# Reading a nanobody interface on a nucleotide pyrophosphohydrolase

The target is a nucleotide pyrophosphohydrolase from Candidatus Thermoplasmatota, possibly just one domain of it.

Target sequence: MRISEAQRLIREMYFQRDRARGLLGTYLWFIEEVGELAEAMREGEGMEEEFADVLAWLLSLANLVGVDVEGAFLSKYYDKAPGRS

Starting nanobody (VHH), 126 residues: QVQLVESGGGLVQAGGSLRLSCAASGRTDSIDVMGWFRQAQGKEREFVATIDLILDRTYYTNSVKGRFTISRDDATNTVYLQMNSLKPEDTAIYYCAAIVNGYGSRLYRLRRYNYWGQGTQVTVSS

Structure prediction before any mutation:
Amino acid sequence: MRISEAQRLIREMYFQRDRARGLLGTYLWFIEEVGELAEAMREGEGMEEEFADVLAWLLSLANLVGVDVEGAFLSKYYDKAPGRS
Amino acid sequence: QVQLVESGGGLVQAGGSLRLSCAASGRTDSIDVMGWFRQAQGKEREFVATIDLILDRTYYTNSVKGRFTISRDDATNTVYLQMNSLKPEDTAIYYCAAIVNGYGSRLYRLRRYNYWGQGTQVTVSS
């Protein structure tokens, strides 16, 4: 699955809820989930689901502000590599 | 903005069954997760079962797997807990809880839930 496809899936599932919650509320949920990931790392269990949820909340934020995450990532980190086509 | 009302508690003999209901009212279109917790006298409130209403996934604490079933009725905004093969250890106040405008993992954690009902007593006699 590509990042753009995951972002589209999250939009389909959650965008209306994210809009209703608003940008600040969605950001607070994202920060809480980052904290849950930190807890999972200290405990040594549950990290896989927390990584998935942190990514999902990040994509929700990107959808609210109109950022294409895959495009932004490639533009910053990949498109500058010499010899790539 | 969301209210949760439990019903269906009572006294039952060991081995018996009960069905708890949690009716949600208010801004019910914003509820993403509903679940059941319980608190025995002298103990901390503990996770029983939860249903992610968006992903349609259910989660159970180990001690109730195979005996309890959580289900939903979207037409009435109600979540049910079917409790079979009840044991005296299941005696507790059962609380309905909800997550409004939120999702995530670790749905067994009480702090994830921002709305709570008043509770219904379940007593299992030996």

The site is helical. One part mixes the target's M13, Y14, W29 and W57 with its charged R17, D18 and R21. Another is acidic, with E32, E33, E36, E39, E43, E49, E50 and D53. Numbering is sequential along each chain and follows no antibody scheme.

Every structure and binding effect here is computed, and none is measured. Each trial mutates the baseline, the best design so far, and is compared with it.

## Trial 1: L55Y and R109N

Q: True or false: L55Y with R109N is predicted to cost the binder some binding.

A: True, predicted binding falls. The binder's L55, in CDR2, rests against the target's M13, while R109, in CDR3, forms salt bridges with the target's E36, E39 and E43. The variant cannot be placed reliably on the target. Lost charge pairing is a plausible cause, but so is the bulkier tyrosine.

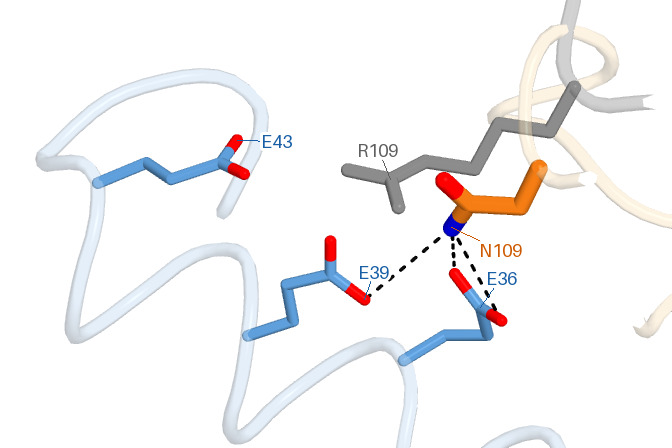
R109N near the target's E36, E39 and E43, with the old side chain in gray, the new one in orange and target residues in blue. The close-ups each come from a single predicted structure, whose polar contacts are dashed; some don't hold up in repeat predictions, and the text doesn't count them.

## Trial 2: N101G

Q: Does N101G leave predicted binding intact?

A: Yes, essentially untouched, and the baseline stays. The binder's N101, in CDR3, hydrogen-bonds to the target's R21 through its backbone. Glycine keeps that bond and adds one to the target's W29, although nearby packing on W29 and A56 is lost. The asparagine side chain seems to contribute little.

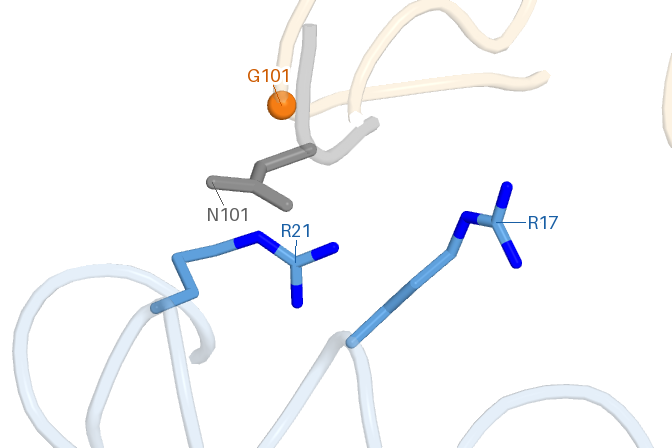
N101G beside the target's R17 and R21.

## Trial 3: Y103W

Q: Is the Y103W variant worth pursuing for predicted binding?

A: Not for binding, which is modelled as about the same. The binder's Y103, in CDR3, lies against the target's Y14, A56 and W57 and hydrogen-bonds to the backbone of A56. Tryptophan covers the same residues, replacing that bond with one from its own backbone to W57. A larger ring apparently adds little.

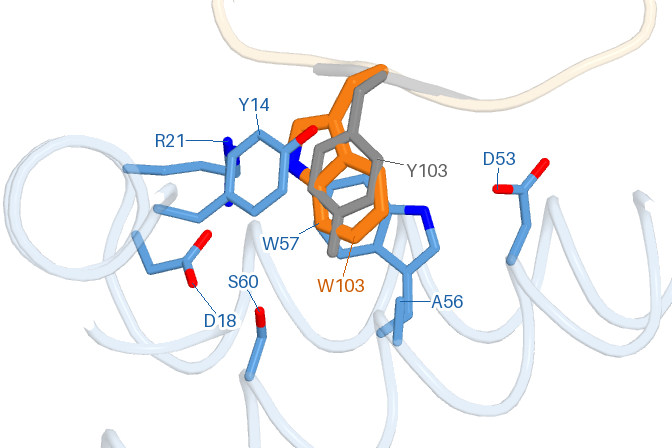
Y103W among the target's Y14, A56 and W57.

## Trial 4: R106E

Q: Claim: the R106E variant and the baseline are predicted to bind about equally. True or false?

A: False; the variant is predicted to bind worse. The binder's R106, in CDR3, lies along the target's E36 and A40 and pairs with its E39, E43 and E50. With glutamate, no dependable binding pose emerges. A negative charge among these carboxylates probably turns attraction into repulsion.

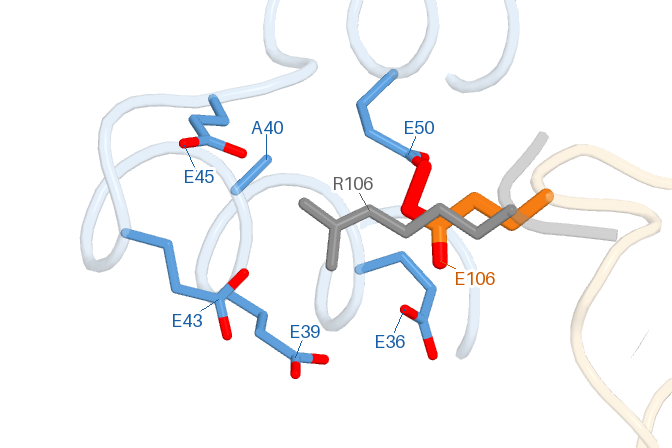
R106E facing the target's E36, E39, E43 and E50.

## Trial 5: G104D and R111K

Q: Does G104D with R111K improve predicted binding?

A: No, it makes predicted binding worse. In CDR3, the binder's G104 only grazes the target's E33 and D53, and R111 forms salt bridges with the target's E36 and E39. The variant's pose is uncertain. Lysine preserves the charge, whereas aspartate puts an acid beside other acids, so G104D is the likelier culprit, though the pair cannot prove it.

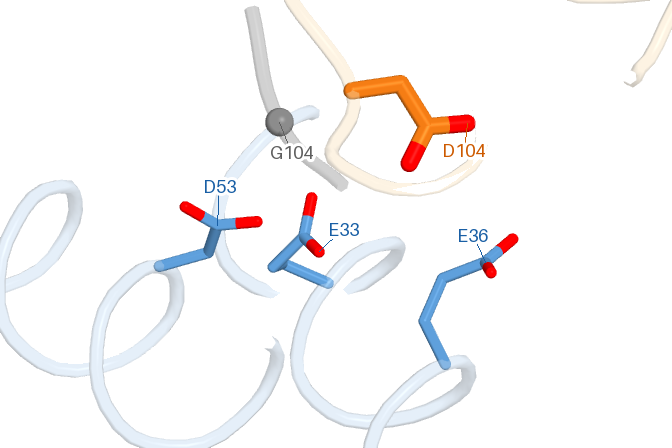
G104D near the target's E33, E36 and D53.

## Trial 6: Y103G and R109D

Q: True or false: Y103G with R109D is expected to weaken binding.

A: True, and the predicted loss is large. Glycine removes the binder's ring from the target's Y14, A56 and W57. Aspartate reverses a charge that pairs with the target's E36, E39 and E43. No trustworthy pose remains, and either mutation could be responsible.

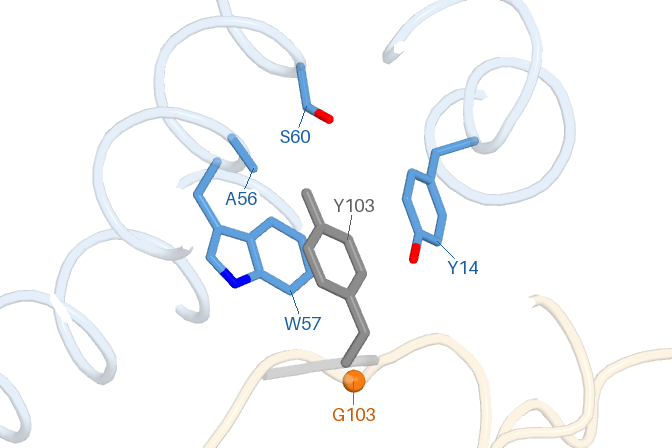
Y103G beside the target's Y14, A56, W57 and S60.

## Trial 7: N101L and Y103R

Q: Does N101L with Y103R leave predicted binding intact?

A: Yes, and predicted binding improves greatly, so this variant becomes the baseline. The binder's L101 keeps the backbone bond to the target's R21 and adds packing against R17, A20 and R21. Arginine stems are largely hydrocarbon, which can suit a leucine.

The binder's R103, like the tyrosine, lies against the target's Y14 and W57 and bonds to the A56 backbone. It adds a salt bridge to D18 and a hydrogen bond to S60. These gains seem to outweigh the nearby positive charge of the target's R21 and a lost bond from the binder's S105 to the target's E50. This trial alone cannot divide the credit.

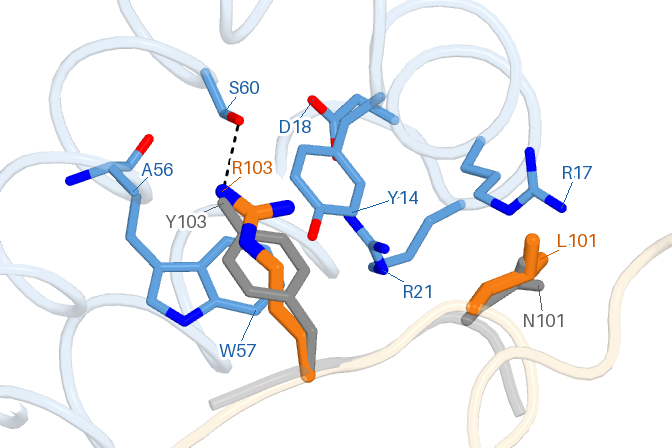
Y103R and N101L among the target's Y14, R17, D18, R21, W57 and S60.

## Trial 8: G102D

Q: Is the G102D variant worth pursuing for predicted binding?

A: No, it is predicted to bind far worse. The binder's G102, in CDR3, sits lightly against the target's R21, W29 and W57. Aspartate presses on W29, while the binder's I99 loses its packing on W29 and L101 its packing on R21. The loop may have no room for a side chain here, and a charge beside tryptophan rings could add to the cost.

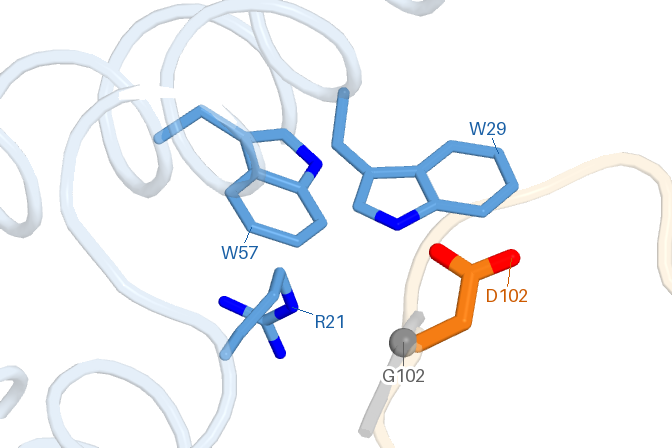
G102D near the target's R21, W29 and W57.

## Trial 9: R111Y

Q: Claim: the R111Y variant and the baseline are predicted to bind about equally. True or false?

A: True, about equally, and the baseline stays. The binder's R111 now pairs with the target's E32 and E36; tyrosine offers a hydrogen bond to E36 instead. The binder's R109 lets go of E36, but S105 and R106 pick up the target's E50 and E39, respectively. That may compensate, and a positive charge at 111 looks dispensable.

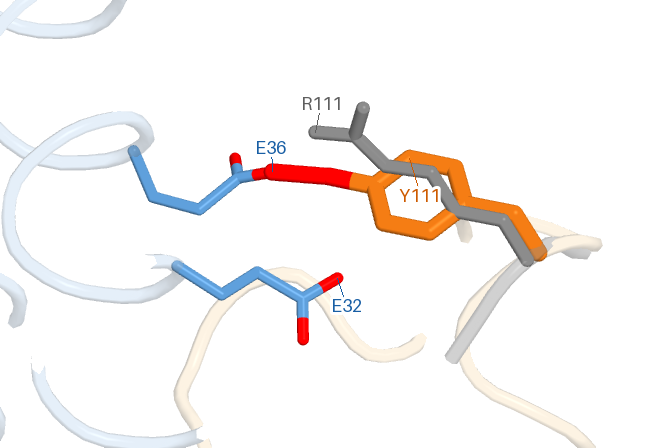
R111Y beside the target's E32 and E36.

## Trial 10: G102I and R109S

Q: Does G102I with R109S improve predicted binding?

A: No, it makes predicted binding much worse. The binder's I102 leans on the target's W29, and I99 and L101 lose the same packing as with G102D. Serine at 109 gives up arginine's salt bridges to the target's E36 and E39 and finds no lasting partner. The repeated disturbance suggests crowding at 102, though R109S may share the blame.

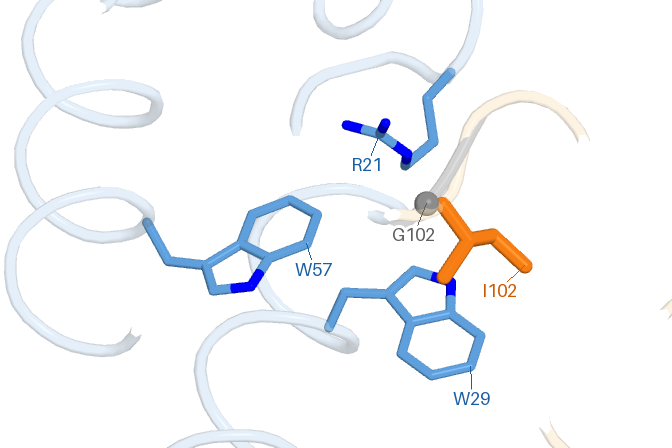
G102I near the target's R21, W29 and W57.

## Trial 11: L101N and R103F

Q: True or false: L101N with R103F would cost the binder some predicted binding.

A: True, and the predicted cost is large. Asparagine replaces the leucine that covers the target's R17, A20 and R21, and phenylalanine cannot make arginine's polar bonds to the target's D18, A56 and S60. The variant has no reliable pose, so these losses are inferred from chemistry.

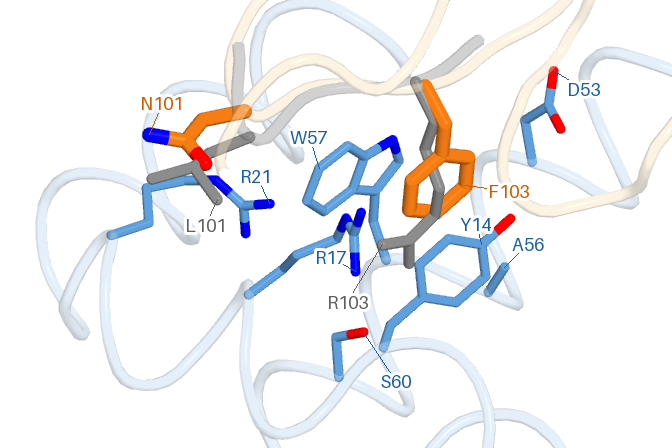
R103F and L101N among the target's Y14, R17, R21, W57 and S60.

## Trial 12: I54L and R111E

Q: Does I54L with R111E leave predicted binding intact?

A: No, it impairs predicted binding. At the binder's position 54, in CDR2, leucine touches the target's Y14 and R17 just as isoleucine does. Glutamate at 111 loses the salt bridges to the target's E32 and E36 and makes no stable contact. Since neutral tyrosine is tolerated there, repulsion is a better guess than the missing bridges, but I54L is not cleared.

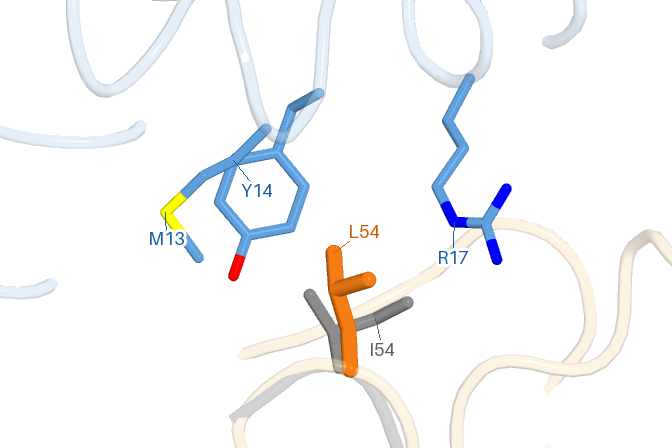
I54L against the target's M13, Y14 and R17.

## Trial 13: L101G

Q: Is the L101G variant worth pursuing for predicted binding?

A: No, it is predicted to bind worse. Glycine makes backbone bonds to the target's R21 and W29 but gives up leucine's packing on R17, A20 and R21. Glycine roughly matches asparagine in trial 2 yet falls short of leucine here, which suggests that the nonpolar side chain earns its place.

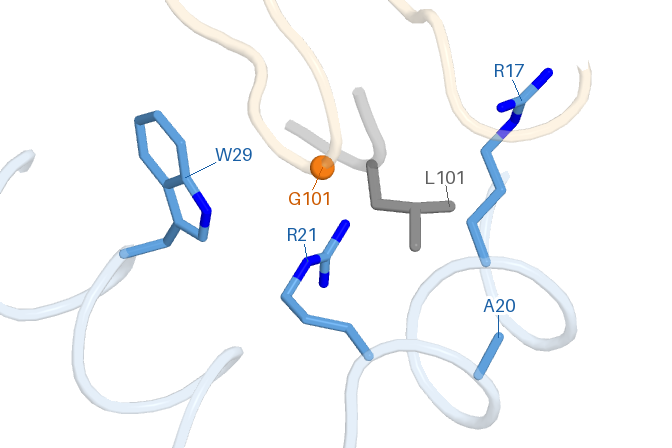
L101G beside the target's R17, A20, R21 and W29.

## Trial 14: L55H and I99L

Q: Claim: the variant with L55H and I99L is predicted to bind about as well as the baseline. True or false?

A: False; it is predicted to bind far worse. Histidine at the binder's position 55 trades packing on the target's M13 for a hydrogen bond to Y14. At 99, in CDR3, leucine meets the target's W29 as isoleucine does. These modest contact changes do not explain so large a drop.

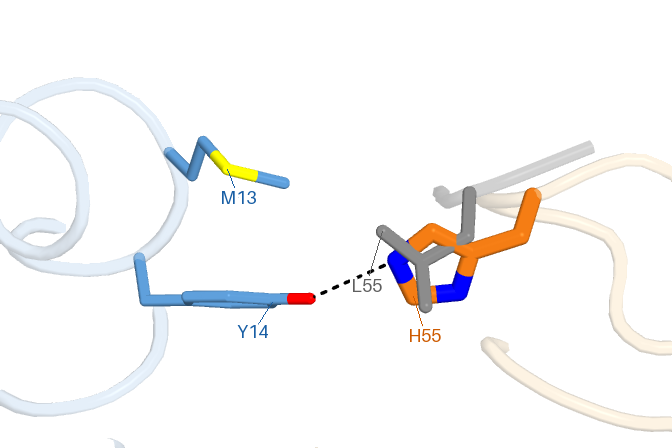
L55H near the target's M13 and Y14.

## Trial 15: R112K

Q: Does R112K improve predicted binding?

A: Yes, the variant is predicted to bind better and becomes the baseline. The binder's R112, in CDR3, pairs with the target's E33, whereas lysine pairs with E36. The binder's S105 gains hydrogen bonds to the target's E33 and E50, while R106 and R111 lose their bridges to E36 and R106 leaves A40. Lysine may let the loop share out its acidic partners more favorably, though the contacts show both gains and losses.

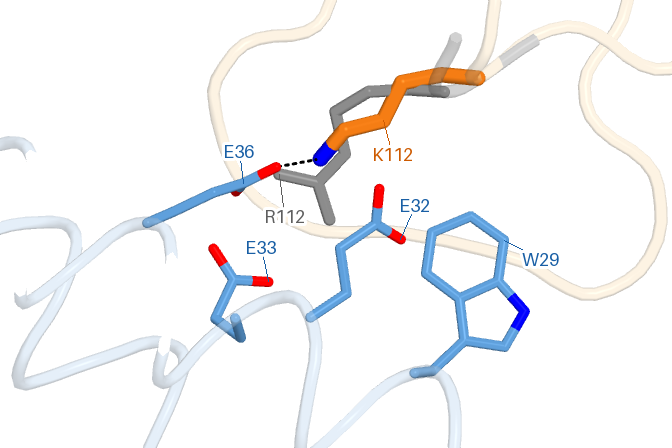
R112K near the target's E32, E33 and E36.

## Trial 16: R103F

Q: True or false: R103F alone is expected to weaken binding.

A: True, predicted binding falls sharply. Phenylalanine still lies against the target's Y14 and W57, and also A56, but the salt bridge to D18 and hydrogen bonds to A56 and S60 vanish. The binder's R57, in CDR2, also loses its bridge to the target's E49. This single mutation suggests that packing alone cannot replace arginine's polar tip.

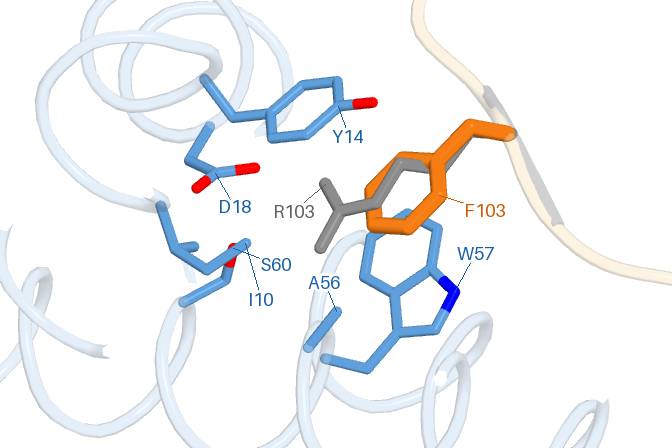
R103F among the target's Y14, D18, A56, W57 and S60.

## Trial 17: L101I

Q: Does L101I leave predicted binding intact?

A: No, it impairs predicted binding. Isoleucine keeps leucine's packing on the target's R17 and R21 and the backbone bond to R21, but misses A20. It branches closer to the backbone, so shape seems to matter here as well as hydrophobicity.

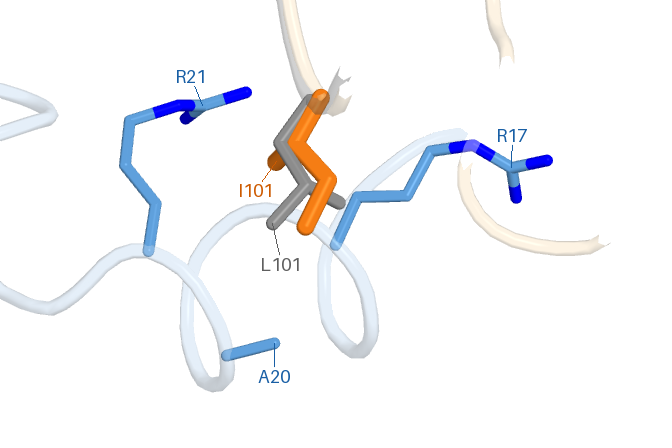
L101I beside the target's R17, A20 and R21.

## Trial 18: D32Q and L55P

Q: Is the variant with D32Q and L55P worth pursuing for predicted binding?

A: No, it is predicted to bind far worse. The binder's D32, in CDR1, forms a salt bridge with the target's R17; glutamine still touches R17 but swaps the bridge for a hydrogen bond to R21. Proline packs on the target's M13, which L55 now only brushes. The binder's D29 and I54 lose their contacts with the target's R17, and its R57 releases the target's E49, despite some new contacts nearby. Lost charge pairing, a proline-distorted CDR2 or both could be responsible.

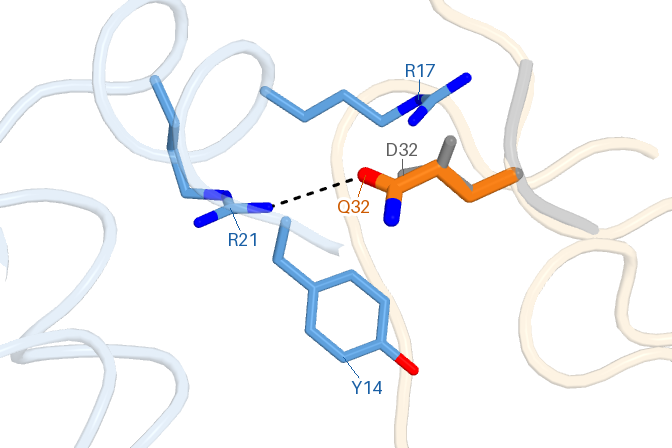
D32Q near the target's Y14, R17 and R21.

## The final design

The best design overall carries N101L, Y103R and R112K. It is predicted to bind far better than the starting nanobody, with a confidently modelled interface.

Final sequence: QVQLVESGGGLVQAGGSLRLSCAASGRTDSIDVMGWFRQAQGKEREFVATIDLILDRTYYTNSVKGRFTISRDDATNTVYLQMNSLKPEDTAIYYCAAIVLGRGSRLYRLRKYNYWGQGTQVTVSS

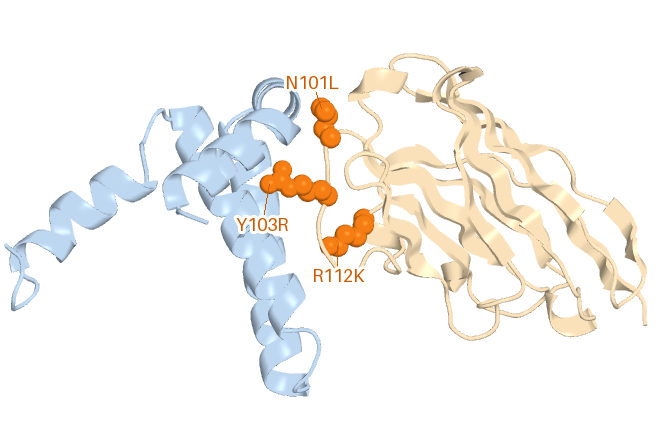
The whole final complex, with the target in pale blue, the binder in pale orange and side chains that differ from the start as orange spheres.

## What this target wants

The predictions favor an interface carried mainly by CDR3. At the binder's position 101 they favor leucine, covering the target's R17, A20 and R21. At 102 they favor glycine. At 103 they favor arginine, whose stem lies against the target's Y14 and W57 while its tip reaches D18, S60 and the A56 backbone.

Toward the target's acidic stretch, they favor positive and hydrogen-bonding side chains: the binder's S105 for E33, E50 and D53, R106 for E39, E43 and E50, and K112 for E36. Position 111 tolerates tyrosine. The binder's D32, I54, L55, I99, G104 and R109 seem safest kept, although they are only ever mutated in pairs.

The predictions argue against a side chain at 102, glycine or isoleucine at 101, phenylalanine at 103, and a negative charge facing the target's acids, most clearly at 106.